# Nanobody mutations at the surface of an archaeal NYN domain

An arginine in a loop of the target, an NYN domain-containing protein from unclassified archaea, lies against two framework phenylalanines of the starting nanobody and forms a salt bridge with its CDR3. No experimental data stand behind the structures or binding outcomes here; both are computed predictions.

Target sequence: MIKNIIFDGNGIIYKHTIDGDGHKKRTLKKRGVRKKLKELKNYYSLYILTDGVAKIETKIRALKRMRVYKYFKKIIATYQLRMSKKKNYKVFIKAMEIWEINAKNTVFIGHDKREIKNAKKSGLTTIQTHDITKLTEL

Starting nanobody: QVKLEESGGGLVQAGGSLRLSCAASGSISSINIIGWFRQAPGKEREFVADILLSSGTGYYADSVKGRFTIYRDNYKNTVYLQMNSLKPEDTAVYYCNARNVLRNLDYWGQGTQVTVSS

Predicted starting complex, target first:
């Protein structure tokens, strides 16, 4: 029985857009993401494991602005673990150990083939998608 | 408030072995990871290995896999780096690092010199 969901950040929860001044900002991946996260939080513990160079504090600030931070139990940026999802499957194991969760009851939801392959190698159930609003069962 | 005391560096011939020690003290209850970085003259500091204190699982840079082993003592406050089959390219100052991942806090030791002669 699945109890935990680990989300990729970019391409799943949010996307990067360029504002009128040419600055990058994070916006929700699409309409309905916030509603889906609110629904899922009622049944699952929600986590983000995200790559990227931005500091974890910047990512948290963006999630708060998008009004979705409160749905996540914990968030790790992979630079904090000195690994990446694309290069080393053990980053998933390291994150799960820090969060004290088990792969047997945890699903990783992401869009990148390399990350999905590594998540499977770490023992996670996986869902590869570009749109979490279409999820009907876990 | 976290102190890291390194020891075990020195001069060794290529092919030899050294064991580095890092003793952690102070406010260590929330430290998740202890590990080692190294810096050779004129180069940037690079990751060598670390260990997750809860499980004892070690993680390694590709350049040291199969030659270096990281492990912890029974009290989880001292971490060792066993370095075998040393090469001149391993010559560097080795720094112990302790990390509270969830609070994004790092602590560093003073470094210990490892010199591998050919």
């Amino acid at each position: 029985m699945i109890k935990n969901i680990i989300f990729d950040g970019n391409g799943i929860i949010y996307k990067h857009t360029i504002d009128g001044d040419g600055h990058k900002k994070r916006t929700l991946k699409k309409r309905g993401v916030r509603k889906k996260l609110k629904e899922l939080k009622n049944y699952y513990s929600l986590y983000i494991l995200t790559d990227g160079v931005a500091k974890i504090e910047t990512k948290i600030r963006a999630l708060k602005r998008m009004r979705v931070y409160k749905y996540f139990k914990k968030i790790i940026a992979t630079y904090q673990l000195r690994m990446s999802k694309k290069k080393n499957y053990k980053v998933f194991i390291k994150a799960m150990e820090i969060w004290e969760i088990n792969a047997k009851n945890t699903v990783f939801i992401g869009h990148d083939k390399r990350e999905i392959k590594n998540a499977k190698k770490s023992g996670l159930t996986t869902i590869q998608t570009h749109d979490i609003t279409k999820l009907t069962e876990l | 408030q976290v102190k890291l005391e390194e020891s075990g560096g020195g001069l060794v011939q290529a092919g030899g072995s050294l064991r580095l020690s890092c003793a952690a003290s102070g406010s260590i209850s929330s430290i998740n990871i202890i590990g080692w970085f190294r810096q050779a003259p004129g180069k940037e500091r690079e990751f060598v290995a670390d260990i997750l204190l809860s499980s004892g699982t070690g993680y390694y840079a590709d350049s040291v896999k199969g030659r270096f082993t990281i492990y912890r003592d029974n009290y989880k406050n001292t971490v060792y780096l066993q370095m075998n089959s040393l090469k001149p390219e391993d010559t560097a100052v080795y720094y112990c690092n302790a990390r509270n991942v969830l609070r994004n806090l790092d602590y560093w030791g003073q470094g210990t010199q490892v010199t591998v002669s050919s």

Numbering is sequential along each chain and follows no antibody scheme. The arginine is target Arg82, flanked by binder Phe37 and Phe47. Nearby, CDR2 meets the target helix bearing Lys94, Glu97 and Ile98. Each mutant is made from, and compared with, the best design so far.

## Val101 to Ile and Asp106 to Asn

With Val101 to Ile and Asp106 to Asn, both in CDR3, predicted affinity declines from that of the starting design. Val101 rests against target Ile76, Gln80, Leu81 and Ile98, while Asp106 forms the salt bridge with target Arg82. The mutant cannot be placed reliably. Added bulk or lost charge could be responsible, and both mutations are dropped.

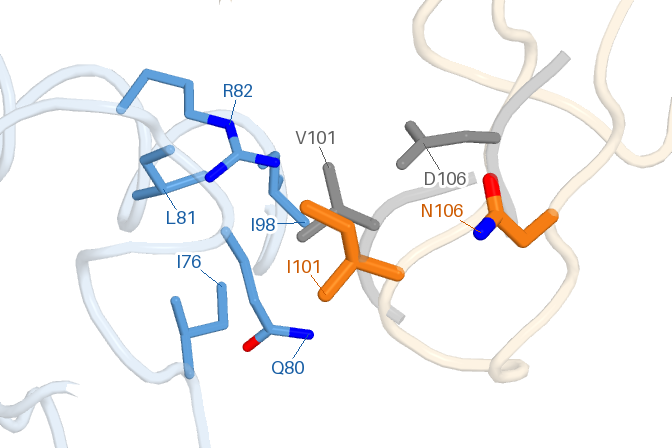
Val101 to Ile and Asp106 to Asn near target Ile76, Gln80, Leu81, Arg82 and Ile98, with old side chains gray, new ones orange and target residues blue. These views use one predicted model apiece and draw its polar contacts as dashes; the text counts only contacts that most of the models share.

## Tyr59 to Pro

Our model suggests that Tyr59 to Pro, in CDR2, hinders recognition of the target. The tyrosine lies against target Met83, Lys90 and Lys94, and the mutant's position is uncertain. Proline probably lacks the reach to cover this surface and may also strain the backbone. Tyr59 stays.

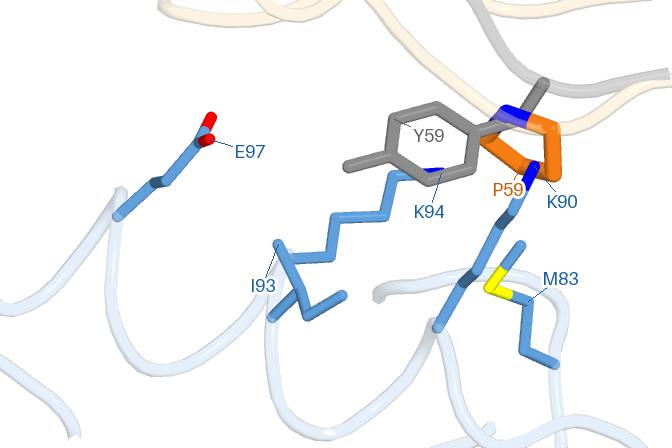
Tyr59 to Pro, overlaid on the earlier pose, with target Met83, Lys90, Ile93, Lys94 and Glu97.

## Ser55 to Thr

In the Ser55 to Thr mutant, predicted recognition is about equal to that of the best design so far. Both CDR2 side chains hydrogen-bond to target Glu97, and threonine also rests against it. The shared hydroxyl appears sufficient, so serine is retained.

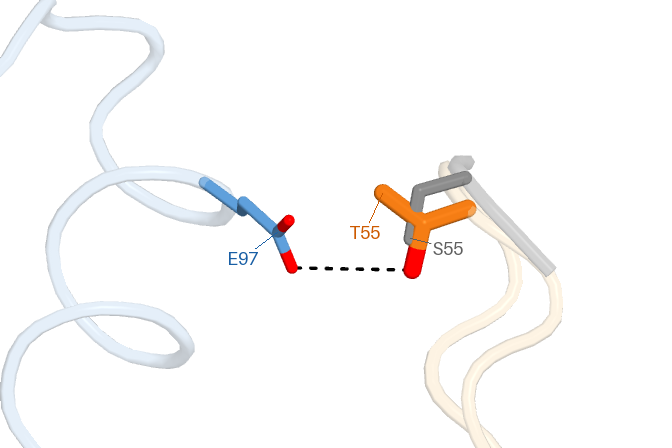
Ser55 to Thr beside target Glu97.

## Arg99 to Gln

Arg99 to Gln, in CDR3, moves predicted binding sharply upward. The arginine hydrogen-bonds to the backbone of target Gln80 but brings a positive charge close to target Arg82. Glutamine keeps the backbone bond and adds one to Arg82, probably replacing repulsion with attraction. In CDR2, Ser54 and the Ser55 backbone also gain hydrogen bonds to target Glu97. This becomes the best design so far.

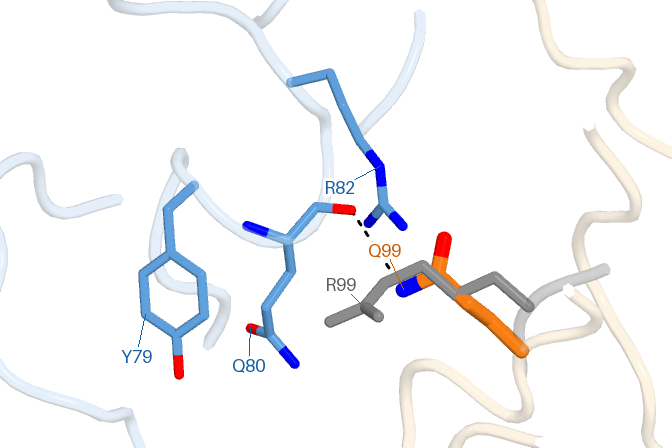
Arg99 to Gln with target Tyr79, Gln80 and Arg82.

## Val101 to Ala

With Val101 to Ala, predicted affinity declines. In the best design so far, this CDR3 valine touches target Ile76 and Ile98, whereas alanine reaches only Ile98. The newly gained CDR2 bonds to target Glu97 also disappear. The smaller side chain seems to underfill the hydrophobic patch, and valine stays.

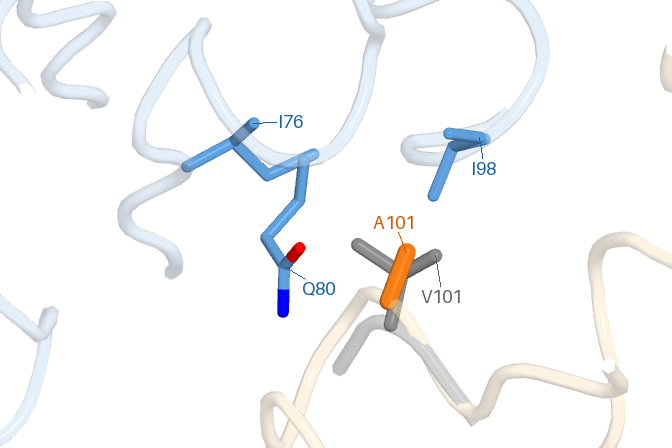
Val101 to Ala with target Ile76, Gln80 and Ile98.

## Gln99 to Asp

Our model suggests that Gln99 to Asp strongly hinders recognition. Glutamine bonds to target Arg82 and the Gln80 backbone, while the mutant has no dependable placement. A negative charge might seem suited to Arg82, but aspartate is shorter and cannot donate a hydrogen bond to a backbone carbonyl, which may explain the loss. Gln99 is kept.

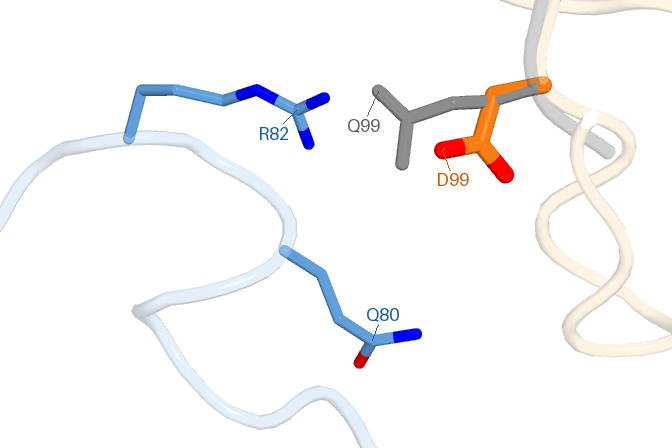
Gln99 to Asp, overlaid on the earlier pose, with target Gln80 and Arg82.

## Val101 to Ser

In the Val101 to Ser mutant, predicted recognition is far poorer than in the best design so far. A small polar group replaces the valine facing target Ile76 and Ile98, and the binding arrangement becomes uncertain. Together with alanine, this suggests a need for nonpolar bulk, so valine remains.

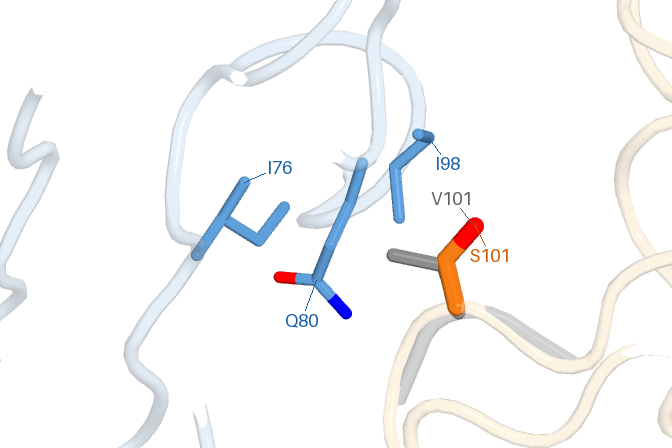
Val101 to Ser, overlaid on the earlier pose, with target Ile76, Gln80 and Ile98.

## Leu52 to Arg and Ser54 to Asn

Leu52 to Arg and Ser54 to Asn, both in CDR2, send predicted binding steeply downward. Leu52 sits against target Lys94, Glu97 and Ile98, and Ser54 bonds to Glu97. The mutant cannot be positioned with confidence. Arginine may clash with Lys94 in size and charge, but its effect is inseparable from the asparagine's. Neither is kept.

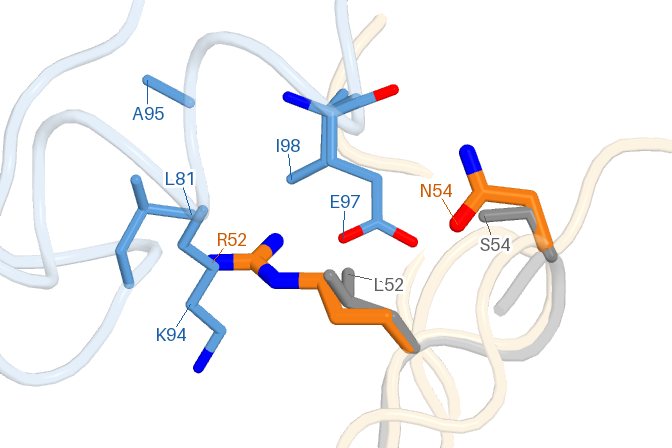
Leu52 to Arg and Ser54 to Asn, overlaid on the earlier pose, with target Leu81, Lys94, Ala95, Glu97 and Ile98.

## Asp50 to Trp and Asn97 to Trp

With Asp50 to Trp in CDR2 and Asn97 to Trp in CDR3, predicted affinity falls far below the best design so far. Asp50 forms a salt bridge with target Lys94, while binder Asn97 only grazes target Arg82. No reliable complex emerges. The lost charge or crowding by either large ring could account for this, and both are discarded.

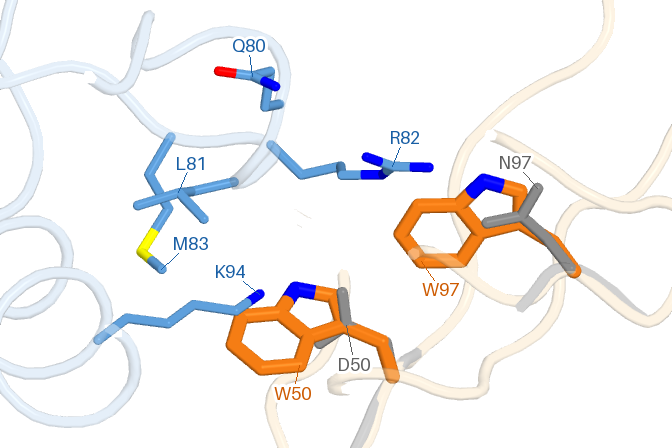
Asp50 to Trp and Asn97 to Trp, overlaid on the earlier pose, with target Gln80, Leu81, Arg82, Met83 and Lys94.

## Asn104 to Leu

Our model suggests that Asn104 to Leu, in CDR3, greatly hinders recognition. The asparagine touches target Ile56 and hydrogen-bonds to target Glu57 and Gln80. Leucine, of similar size, contacts Ile56 and Glu57 but cannot form those bonds. The position appears to need a polar group, and Asn104 stays.

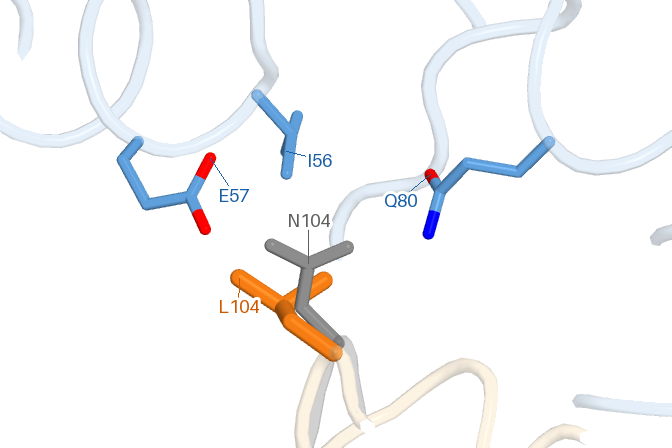
Asn104 to Leu with target Ile56, Glu57 and Gln80.

## Tyr59 to Gln and Gln99 to Asn

In the mutant combining Tyr59 to Gln and Gln99 to Asn, predicted recognition is far poorer. Position 59 trades its contacts with target Met83 and Lys94 for a hydrogen bond to the target Leu81 backbone. Asn99 holds no lasting contact, suggesting that it, like aspartate, is too short. Binder Val101 now touches Leu81, but the Ser55 backbone bond to target Glu97 is lost. Either mutation could cause the decline, and neither is kept.

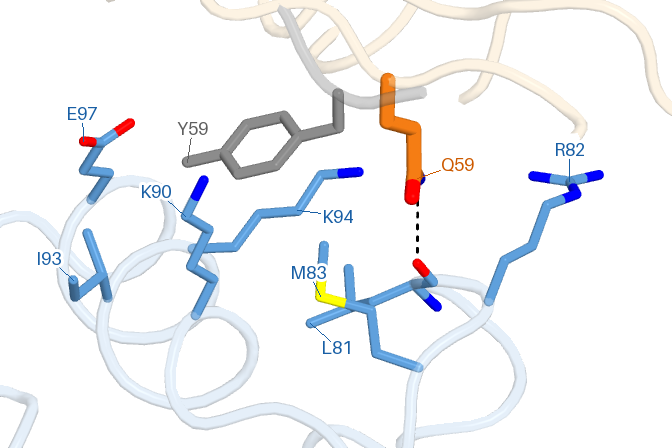
Tyr59 to Gln with target Leu81, Arg82, Met83, Lys90, Ile93, Lys94 and Glu97.

## Asn32 to Gln

Asn32 to Gln, in CDR1, moves predicted binding upward. Asparagine scarcely reaches target Ile98, whereas glutamine settles against it. The extra methylene probably closes a gap while preserving the amide. This becomes the best design so far.

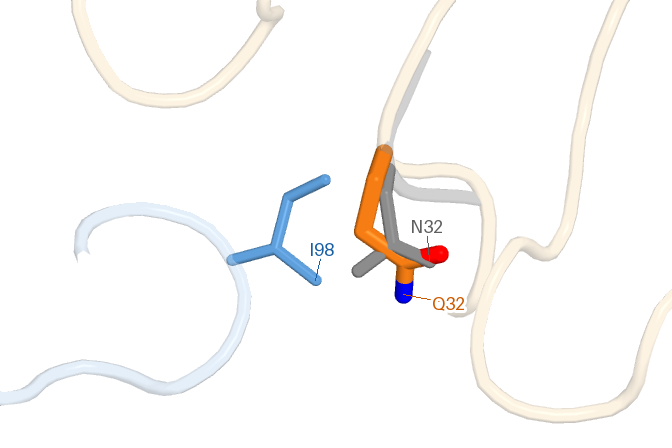
Asn32 to Gln beside target Ile98.

## Ile33 to Arg and Ser55 to Thr

With Ile33 to Arg in CDR1 and Ser55 to Thr in CDR2, predicted affinity declines sharply. Ile33 brushes target Leu81, Lys94 and Ile98, and Ser55 bonds to target Glu97. The mutant's placement is unresolved. Threonine alone was neutral in an earlier background, so the likelier cause is arginine's charge near Lys94 and these hydrophobic residues. Both are dropped.

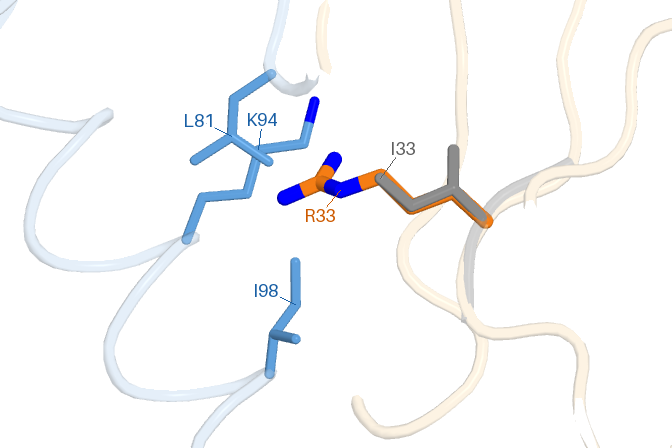
Ile33 to Arg, overlaid on the earlier pose, with target Leu81, Lys94 and Ile98.

## Ser54 to Pro

Our model suggests that Ser54 to Pro hinders recognition. Proline still touches target Glu97 but loses serine's hydrogen bond to it. The missing hydroxyl is a plausible cause, as is a stiffer CDR2 backbone. Ser54 is retained.

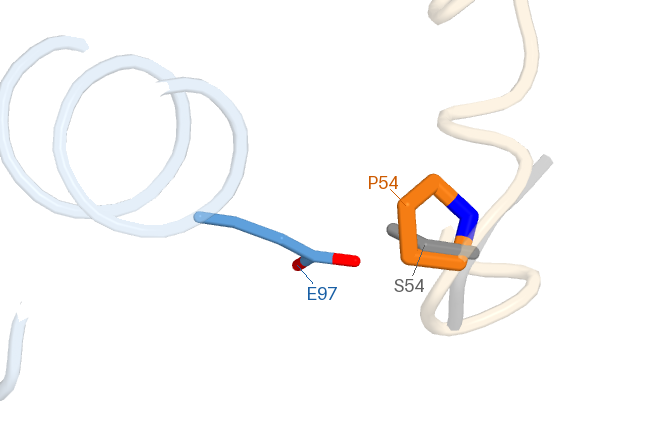
Ser54 to Pro beside target Glu97.

## Ile33 to Leu and Asp106 to Glu

In the mutant with Ile33 to Leu and Asp106 to Glu, predicted recognition is improved over the best design so far. Leucine rests firmly on target Lys94, which isoleucine only brushes, and the longer glutamate preserves the salt bridge with target Arg82. Binder Asn104 loses its bond to target Glu57, which appears dispensable here. The gain cannot be assigned to either mutation alone, and both are carried forward.

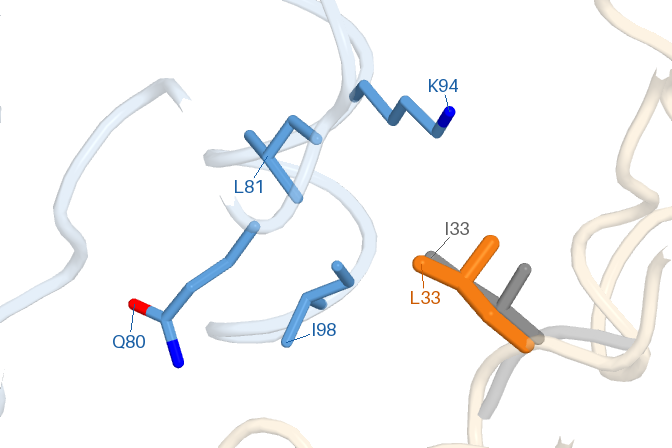
Ile33 to Leu with target Gln80, Leu81, Lys94 and Ile98.

## Asn97 to Asp

Asn97 to Asp, in the binder's CDR3, leaves predicted binding essentially level. A glancing contact with target Arg82 becomes a salt bridge, so the contacts alone do not explain the lack of gain. Arg82 may already be satisfied by binder Glu106. Asn97 stays.

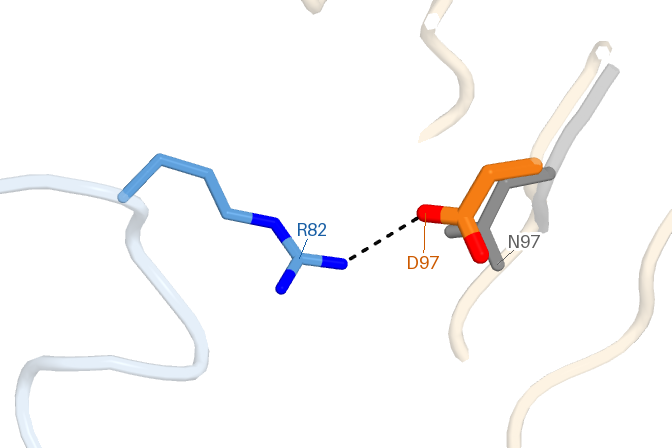
Asn97 to Asp beside target Arg82.

## Asp50 to Ile and Leu102 to Phe

With Asp50 to Ile in CDR2 and Leu102 to Phe in CDR3, predicted affinity declines steeply. Asp50 pairs with target Lys94, and Leu102 lies against target Lys74 and Ile98. The mutant has no trustworthy placement. Both mutants lacking Asp50 fare poorly, which points to its salt bridge, although each carries a second mutation and phenylalanine may be too bulky. Neither mutation is kept.

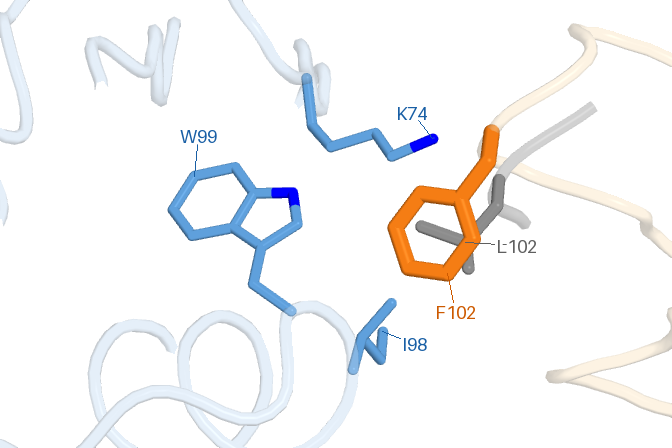
Leu102 to Phe with target Lys74, Ile98 and Trp99.

## Tyr59 to Pro in the updated background

Our model suggests that Tyr59 to Pro, now made in the current best design, strongly hinders recognition. This time the mutant can be placed: proline touches target Arg82 but gives up tyrosine's contacts with target Met83, Lys90 and Lys94. This supports the inference that the ring's broad coverage matters, and Tyr59 stays.

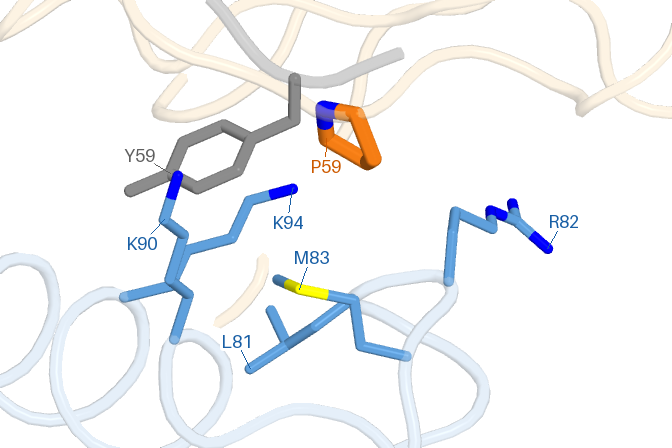
Tyr59 to Pro with target Leu81, Arg82, Met83, Lys90 and Lys94.

## The resulting design

The best design overall carries Asn32 to Gln, Ile33 to Leu, Arg99 to Gln and Asp106 to Glu. It is predicted to bind far better than the start, with a confidently modelled interface.

Final nanobody: QVKLEESGGGLVQAGGSLRLSCAASGSISSIQLIGWFRQAPGKEREFVADILLSSGTGYYADSVKGRFTIYRDNYKNTVYLQMNSLKPEDTAVYYCNAQNVLRNLEYWGQGTQVTVSS

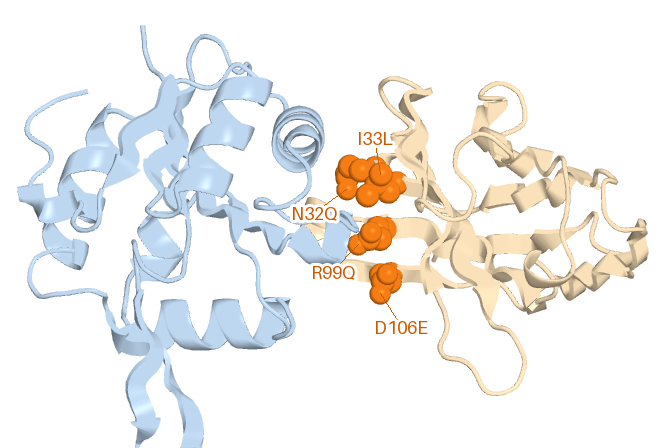
The final complex, with the target pale blue, the binder pale orange and side chains that differ from the start as orange spheres.

## What the target wants from a binder

Around target Arg82, the predictions favor an acidic residue at binder position 106 and glutamine at 99, neutral and long enough to reach the target Gln80 backbone. Framework Phe37 and Phe47 also contact Arg82 but are untested. A further acid at binder position 97 brings no predicted gain.

Along the target helix, they favor tyrosine at binder position 59 and hydroxyl side chains at 54 and 55 for target Glu97. Asp50, Leu33 and Leu52 meet target Lys94, although the evidence for each comes from paired mutations. Around target Ile98, the favored binder residues are Gln32, Val101 and, less certainly, Leu102, while polar Asn104 suits target Gln80.

The predictions argue against positive charge near target Arg82 and probably near Lys94. In the binder, they disfavor shorter side chains at 99, small or polar ones at 101, a nonpolar one at 104, and proline at 54 or 59.